The target is a Bro-N domain-containing protein from Cyanobacteriota, possibly a single domain of it: MLNIVFYPANGELSYSVDVSEEIYQWLAKSEFSKIGKSVLRKMEIDGETEKLFLVKLGKDTRKKFKNFFRDVITQESDQVLTQLGDSPSKQEYQQATYRLKILQELRKCIENQDYLYLQRC

The starting design is a 69-residue minibinder: SKEEEELIKLLKTAMAMAKELGDDDIYILAEIFLLAVEEIKEKEYKERFAEIIIRQAKILIRRLEEEAQ

In silico complex, binder last:
Amino acid sequence: MLNIVFYPANGELSYSVDVSEEIYQWLAKSEFSKIGKSVLRKMEIDGETEKLFLVKLGKDTRKKFKNFFRDVITQESDQVLTQLGDSPSKQEYQQATYRLKILQELRKCIENQDYLYLQRC
Amino acid sequence: SKEEEELIKLLKTAMAMAKELGDDDIYILAEIFLLAVEEIKEKEYKERFAEIIIRQAKILIRRLEEEAQ
């Protein structure tokens, strides 16, 4: 299980989105990997200094991530409807929406102004 | 437009019902569709997406009504 991690200001908890290896590889080959620049930065976590490769979520970078996720979520929503019939079971919903839920969680994190940095592993 | 406003109302209703019933899967789908309706500006994607959202919203409401019984 790979992670994409969002960091707020010092003293607040980071938030990790668990992604499958399949979704991680897909993101790495997509425009997602080209947005912003991952730079080594010092962060204070639990009173300790950590050095992490982070993308700063500035105004322009955040806008590019928002547009990326909006576009891919729209495409994935179309695929979900194609996979589901007229009367899908709860299990069929869960299986068909798996990728979409992860993409939406990432989108919500990008839109949360409290997160200042993004770590893509 | 008037159809967009009605769809937004339907999706907000579905989100409220899903939250009441504790159905996180339907809640997330309805939320995704609502955000897409509010943000999509390109006509071709909007029309195709609207057909998808309308069908799915009806399915979500029916499923929630069954769960409430």

The site spans target residues Arg70 to Lys108, mostly helical, with a loop from Leu84 to Ser89. It mixes nonpolar side chains (Ile73, Val80, Leu81, Leu100) with acidic ones (Asp78, Asp86) and basic ones (Arg70, Lys101, Arg107, Lys108). All structures and binding effects described here are computed, not measured. Each mutant is built on and compared with the baseline, the best design so far.

What happens when I28T+I32S puts two small polar residues on binder helix 2?

Prediction: Predicted binding is greatly improved, and this mutant becomes the baseline. The starting design cannot be placed reliably on the target. Now Thr28 rests against target Thr97, Leu100 and Lys101, while Ser32 touches target Leu100, hydrogen-bonds to Gln104 and makes a backbone hydrogen bond with Ser77. Smaller side chains may let the helix sit closer, though neither mutation can be credited alone.

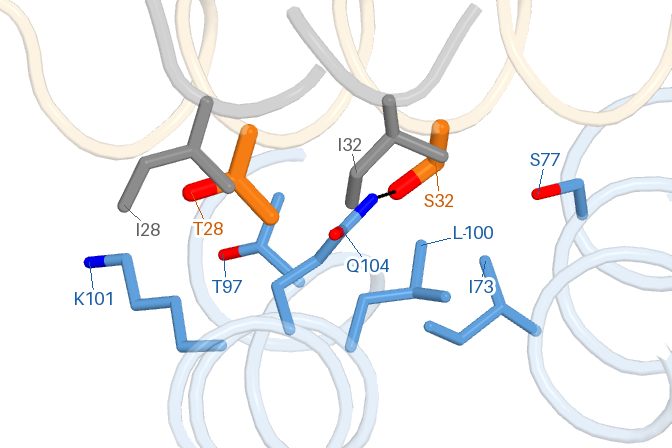
I28T+I32S is shown with old side chains in gray, new ones in orange and target residues, including Ser77, Leu100 and Gln104, in blue. The close-ups each come from a single predicted structure, whose polar contacts are dashed; the text follows the consensus of the predictions, so the two can differ.

How does D25Y+Y45K, with one mutation each on helices 2 and 3, compare?

Prediction: The pair is computed to be highly unfavorable. Asp25 has a salt bridge to target Lys101 and a hydrogen bond to Thr97, and Tyr25 keeps neither. Lys45 replaces a hydrogen bond to target Asp78 with a salt bridge, while several other contacts shift. Losing the aspartate's interactions is a plausible cause, but it is not tested separately.

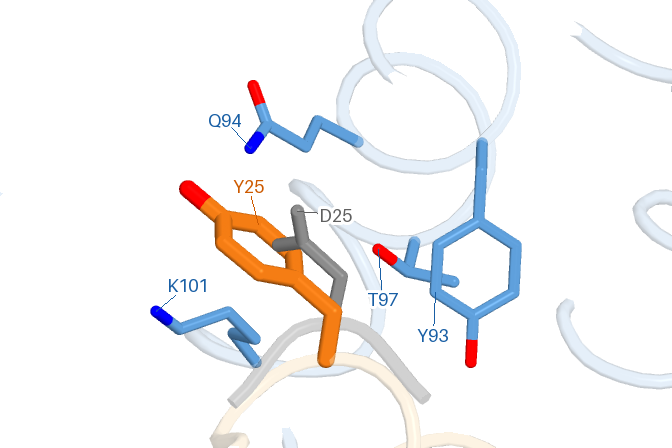
D25Y is shown with target Tyr93, Gln94, Thr97 and Lys101.

What does E31W, an aromatic ring in place of an acid on helix 2, do?

Prediction: Predicted binding is much weaker. Glu31 forms salt bridges with target Arg107 and Lys108, whereas tryptophan retains only the contact with Gln104. This basic patch appears to favor a negative charge over nonpolar bulk.

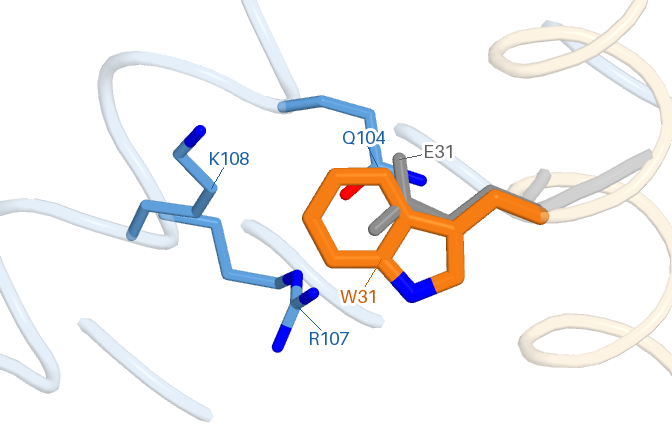
E31W appears beside target Gln104, Arg107 and Lys108.

What if E31S+L35E moves that negative charge one turn along the helix?

Prediction: The move is predicted to be strongly deleterious. In the baseline, Glu31 makes its salt bridges and Leu35 lies against target Arg70, Ile73 and Arg107. The mutant has no reliable modelled position, so its contacts cannot tell us which loss matters more.

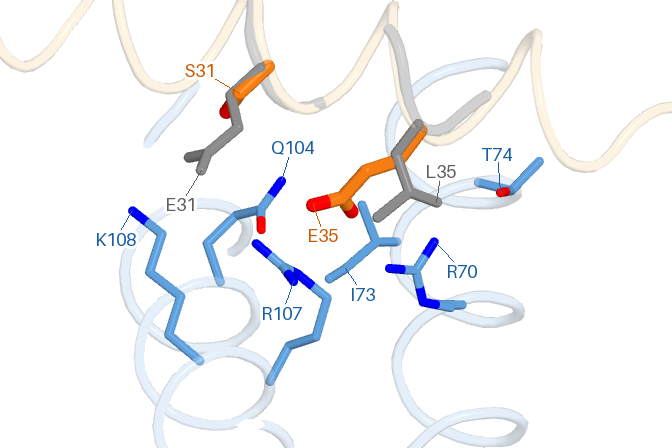
E31S+L35E is overlaid on the baseline pose near target Arg70, Ile73, Arg107 and Lys108.

Where does L35F+E39N, also on helix 2, rank?

Prediction: Predicted binding is essentially unchanged, and the baseline stays. Phe35 meets the same target residues as leucine. Asn39 still touches target Arg70 but gives up the salt bridge and the contact with Thr74. A larger hydrophobic residue seems acceptable at 35, although the two effects could offset each other.

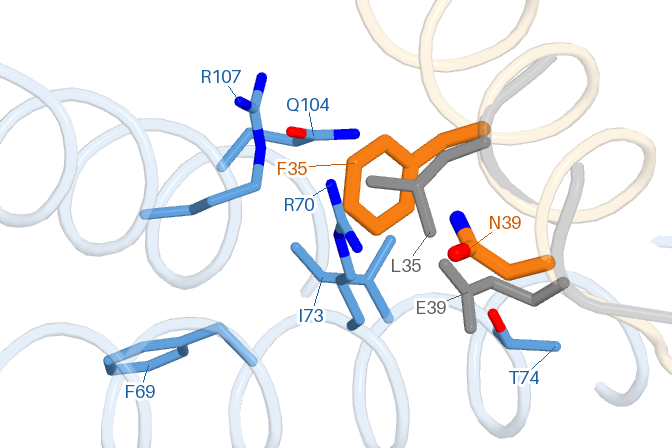
L35F+E39N is drawn with target Arg70, Ile73, Thr74 and Arg107.

What follows from A36V+R63E, which adds bulk on helix 2 and reverses a charge on helix 3?

Prediction: Predicted binding is reduced. Val36 touches target Thr74 as alanine does. Glu63 stays against target Tyr93 but lacks the arginine's hydrogen bond to the Pro88 backbone, and binder Ser32 loses its bond with target Ser77. Either mutation could be responsible.

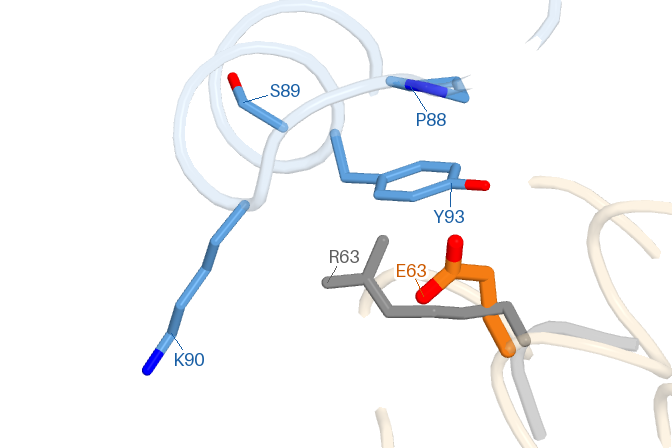
R63E is shown with target Pro88, Ser89, Lys90 and Tyr93.

How does the interface respond to T28Q+L60I?

Prediction: This mutant is computed to be very unfavorable. Ile60, on helix 3, keeps the contact with target Tyr93. The longer Gln28 leaves target Thr97 and Leu100 and hydrogen-bonds to Lys108, while binder Asp25 loses its bond to target Thr97. New contacts form, including a salt bridge from binder Asp24 to target Lys101, but they apparently do not compensate.

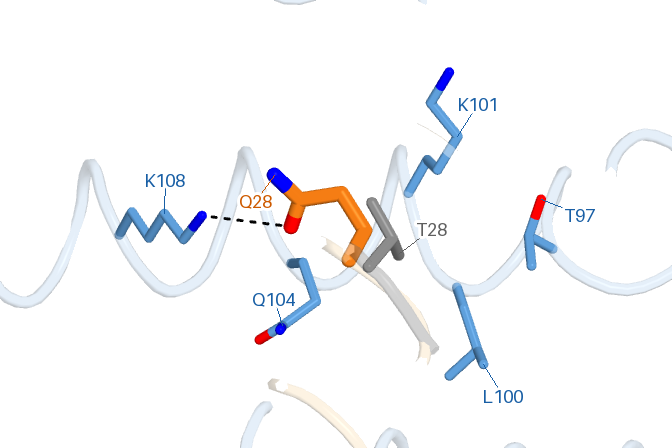
T28Q appears among target Thr97, Leu100, Lys101 and Lys108.

What is the effect of L29S+F49L, which shrinks a side chain on each of helices 2 and 3?

Prediction: Predicted binding is sharply reduced. Leu29 sits against target Tyr93 and Thr97, and Phe49 against target Asp78 and Leu81. Their replacements only graze the surface. Lost packing is a likely explanation, but the cost need not be shared equally.

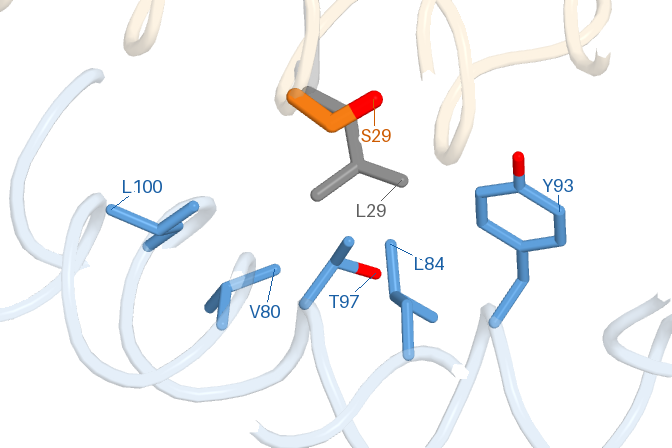
L29S is drawn with target Tyr93, Thr97 and Leu100.

What about the single mutation L35H?

Prediction: Histidine is predicted to be highly deleterious. It keeps contact with target Arg70 and Ile73 but loses Arg107. Since the mutant carrying Phe35 is tolerated, the problem is probably polarity beside target Ile73 more than the ring itself.

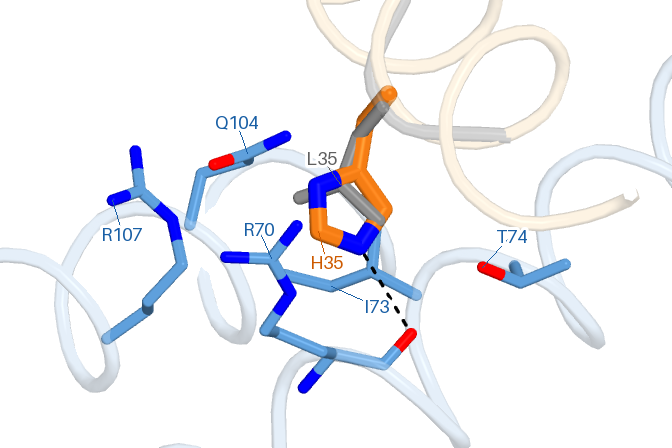
L35H is shown near target Arg70, Ile73 and Arg107.

How does T28L, with its larger and fully nonpolar side chain, fare?

Prediction: Predicted binding is far weaker. Leu28 touches target Lys101 and Gln104 but no longer Thr97 or Leu100, and binder Arg63 loses contact with target Tyr93. Glutamine leaves the same spot, suggesting that position 28 has little room for a longer side chain, polar or not.

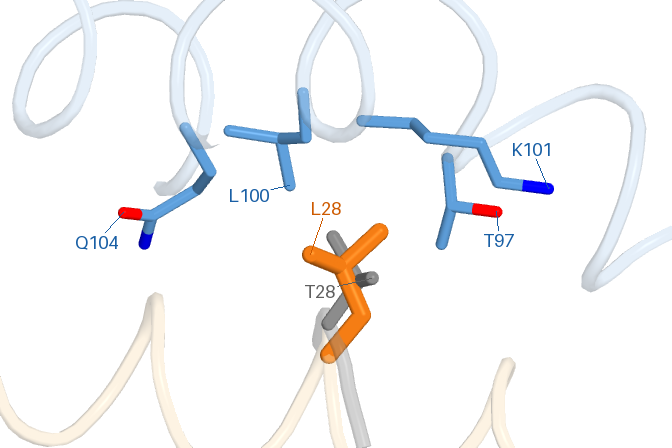
T28L appears with target Thr97, Leu100, Lys101 and Gln104.

What happens when I52K brings a positive charge to helix 3?

Prediction: The mutation is predicted to be beneficial and joins the baseline. Lys52 preserves the isoleucine's contact with target Leu81 and adds a salt bridge to Asp78. Binder Leu29 also reaches target Val80. Lysine plausibly suits this spot because its hydrocarbon stem can cover the leucine while its charged tip meets the acid.

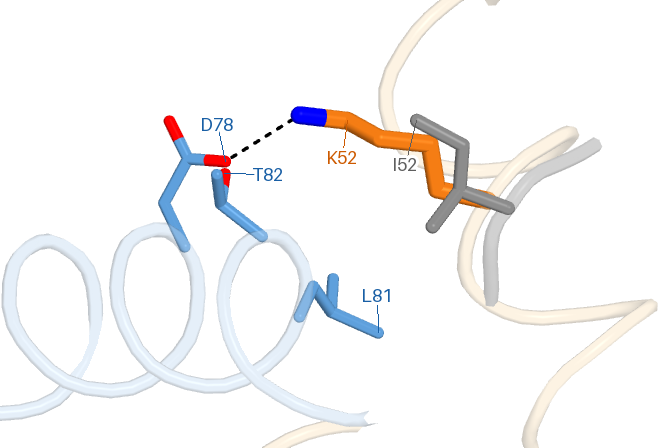
I52K is shown beside target Asp78, Leu81 and Thr82.

How does S32A+L35E, removing a hydroxyl and adding an acid, compare?

Prediction: Predicted binding is greatly reduced. Ala32 still touches target Leu100, but the hydrogen bonds with Ser77 and Gln104 are gone. Glu35 gains a salt bridge to target Arg107 and a hydrogen bond to Gln104 while leaving Arg70 and Ile73. The new polar contacts seem a poor exchange for the combined losses.

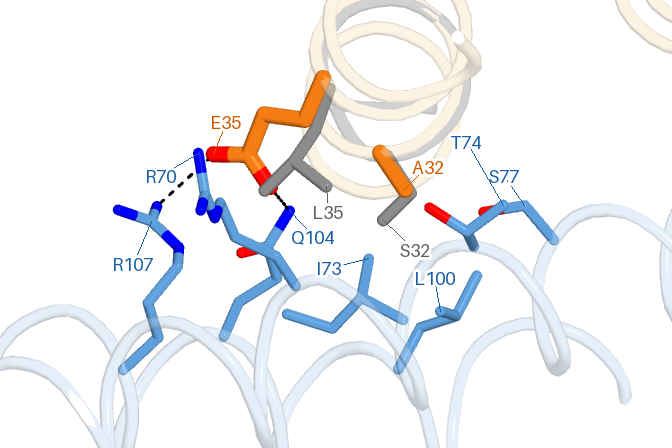
S32A+L35E is drawn with target Ile73, Ser77, Gln104 and Arg107.

What comes of I53A, which trims a helix 3 side chain to a methyl group?

Prediction: Predicted binding is stronger, so Ala53 is carried forward. Both residues touch target Leu81. Elsewhere, binder Phe33 and Tyr45 gain packing against target Val80 and Asp78 respectively, while binder Leu29 loses its Val80 contact. Less bulk may allow neighboring side chains to settle against the target.

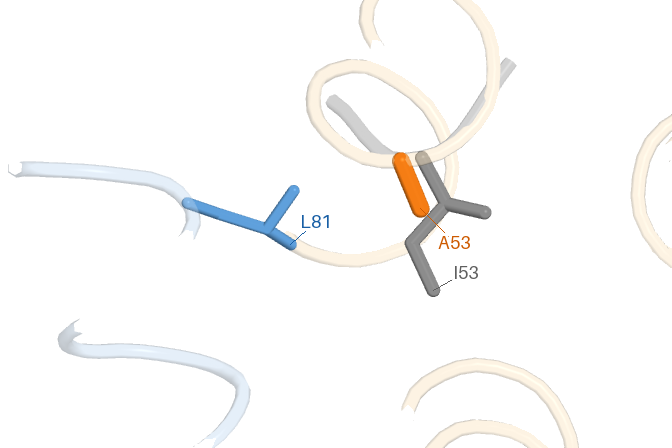
I53A is shown next to target Leu81.

What does L29W+F49N do, enlarging one side chain and making another small and polar?

Prediction: The combination is computed to be strongly unfavorable, and the mutant cannot be positioned with confidence. Tryptophan might crowd target Tyr93 and Thr97, or asparagine might fail to replace the phenylalanine's packing against target Ser77, Asp78 and Leu81. There are no reliable contacts to decide between these ideas.

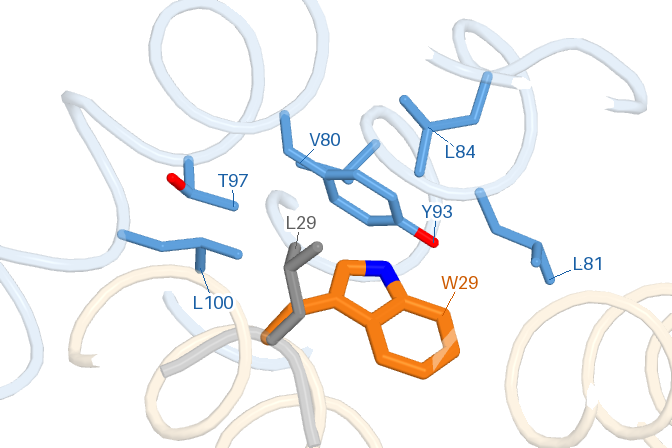
L29W appears among target Val80, Leu84, Tyr93 and Thr97.

And what if L29G removes the side chain altogether?

Prediction: Glycine is predicted to be roughly neutral, and the baseline keeps leucine. Gly29 scarcely reaches target Tyr93 and Thr97. Among other shifts, binder Ile26 picks up target Tyr93 and binder Asp25 loses its bond to target Thr97. Leu29 thus looks dispensable, which points toward Phe49, without proof, in the two mutants that change both.

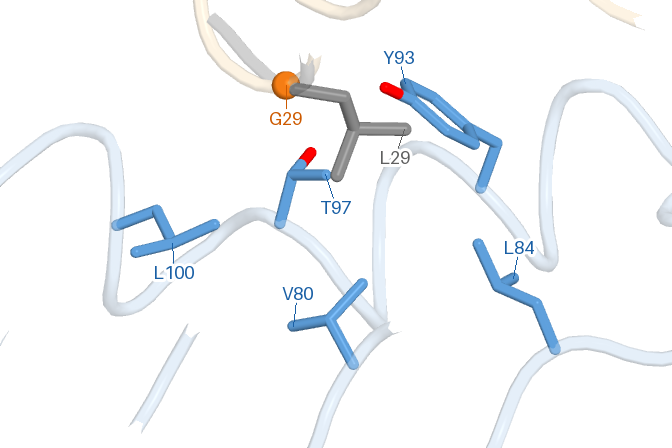
L29G is drawn with target Tyr93, Thr97 and Leu100.

How does E39W, trading an acid on helix 2 for a large ring, turn out?

Prediction: Predicted binding is about the same, so the mutation is not kept. Trp39 gives up the salt bridge to target Arg70 and lies across Arg70, Ile73 and Arg107, while binder Glu31, Ser32 and Leu35 lose some contact. Added packing may balance these losses.

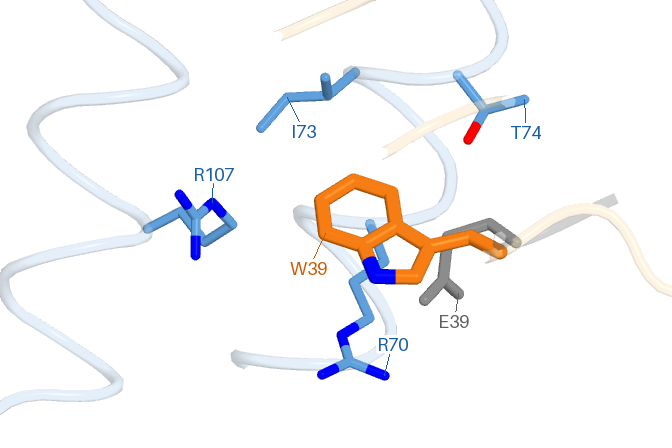
E39W is shown with target Arg70, Ile73, Thr74 and Arg107.

The best design overall carries I28T+I32S+I52K+I53A, with a confidently modelled interface and much stronger predicted binding than the start: SKEEEELIKLLKTAMAMAKELGDDDIYTLAESFLLAVEEIKEKEYKERFAEKAIRQAKILIRRLEEEAQ

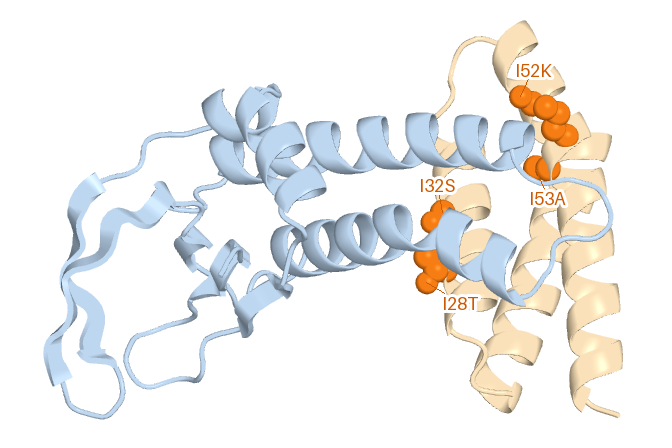
The whole final complex shows the target in pale blue, the binder in pale orange and the side chains that differ from the start as orange spheres.

Against this target, the predictions favor a close fit along binder helices 2 and 3. On helix 2, that means compact residues such as Thr28 and Ser32 over target Leu100, an acid at 31 facing target Arg107 and Lys108, and a hydrophobic residue at 35 beside target Ile73. An acid at 25, facing target Lys101, probably helps too.

On helix 3, they favor lysine at 52, alanine at 53 and probably phenylalanine at 49, gathered around target Asp78 and Leu81. Binder Gln56, Arg62 and Arg63 hydrogen-bond to the target loop's backbone, although their individual worth is untested. Binder positions 29 and 39 are more forgiving. The changes to avoid are longer side chains at 28, polar ones at 35 and loss of the charge at 31, along with, less certainly, replacing Asp25, Ser32 or Phe49.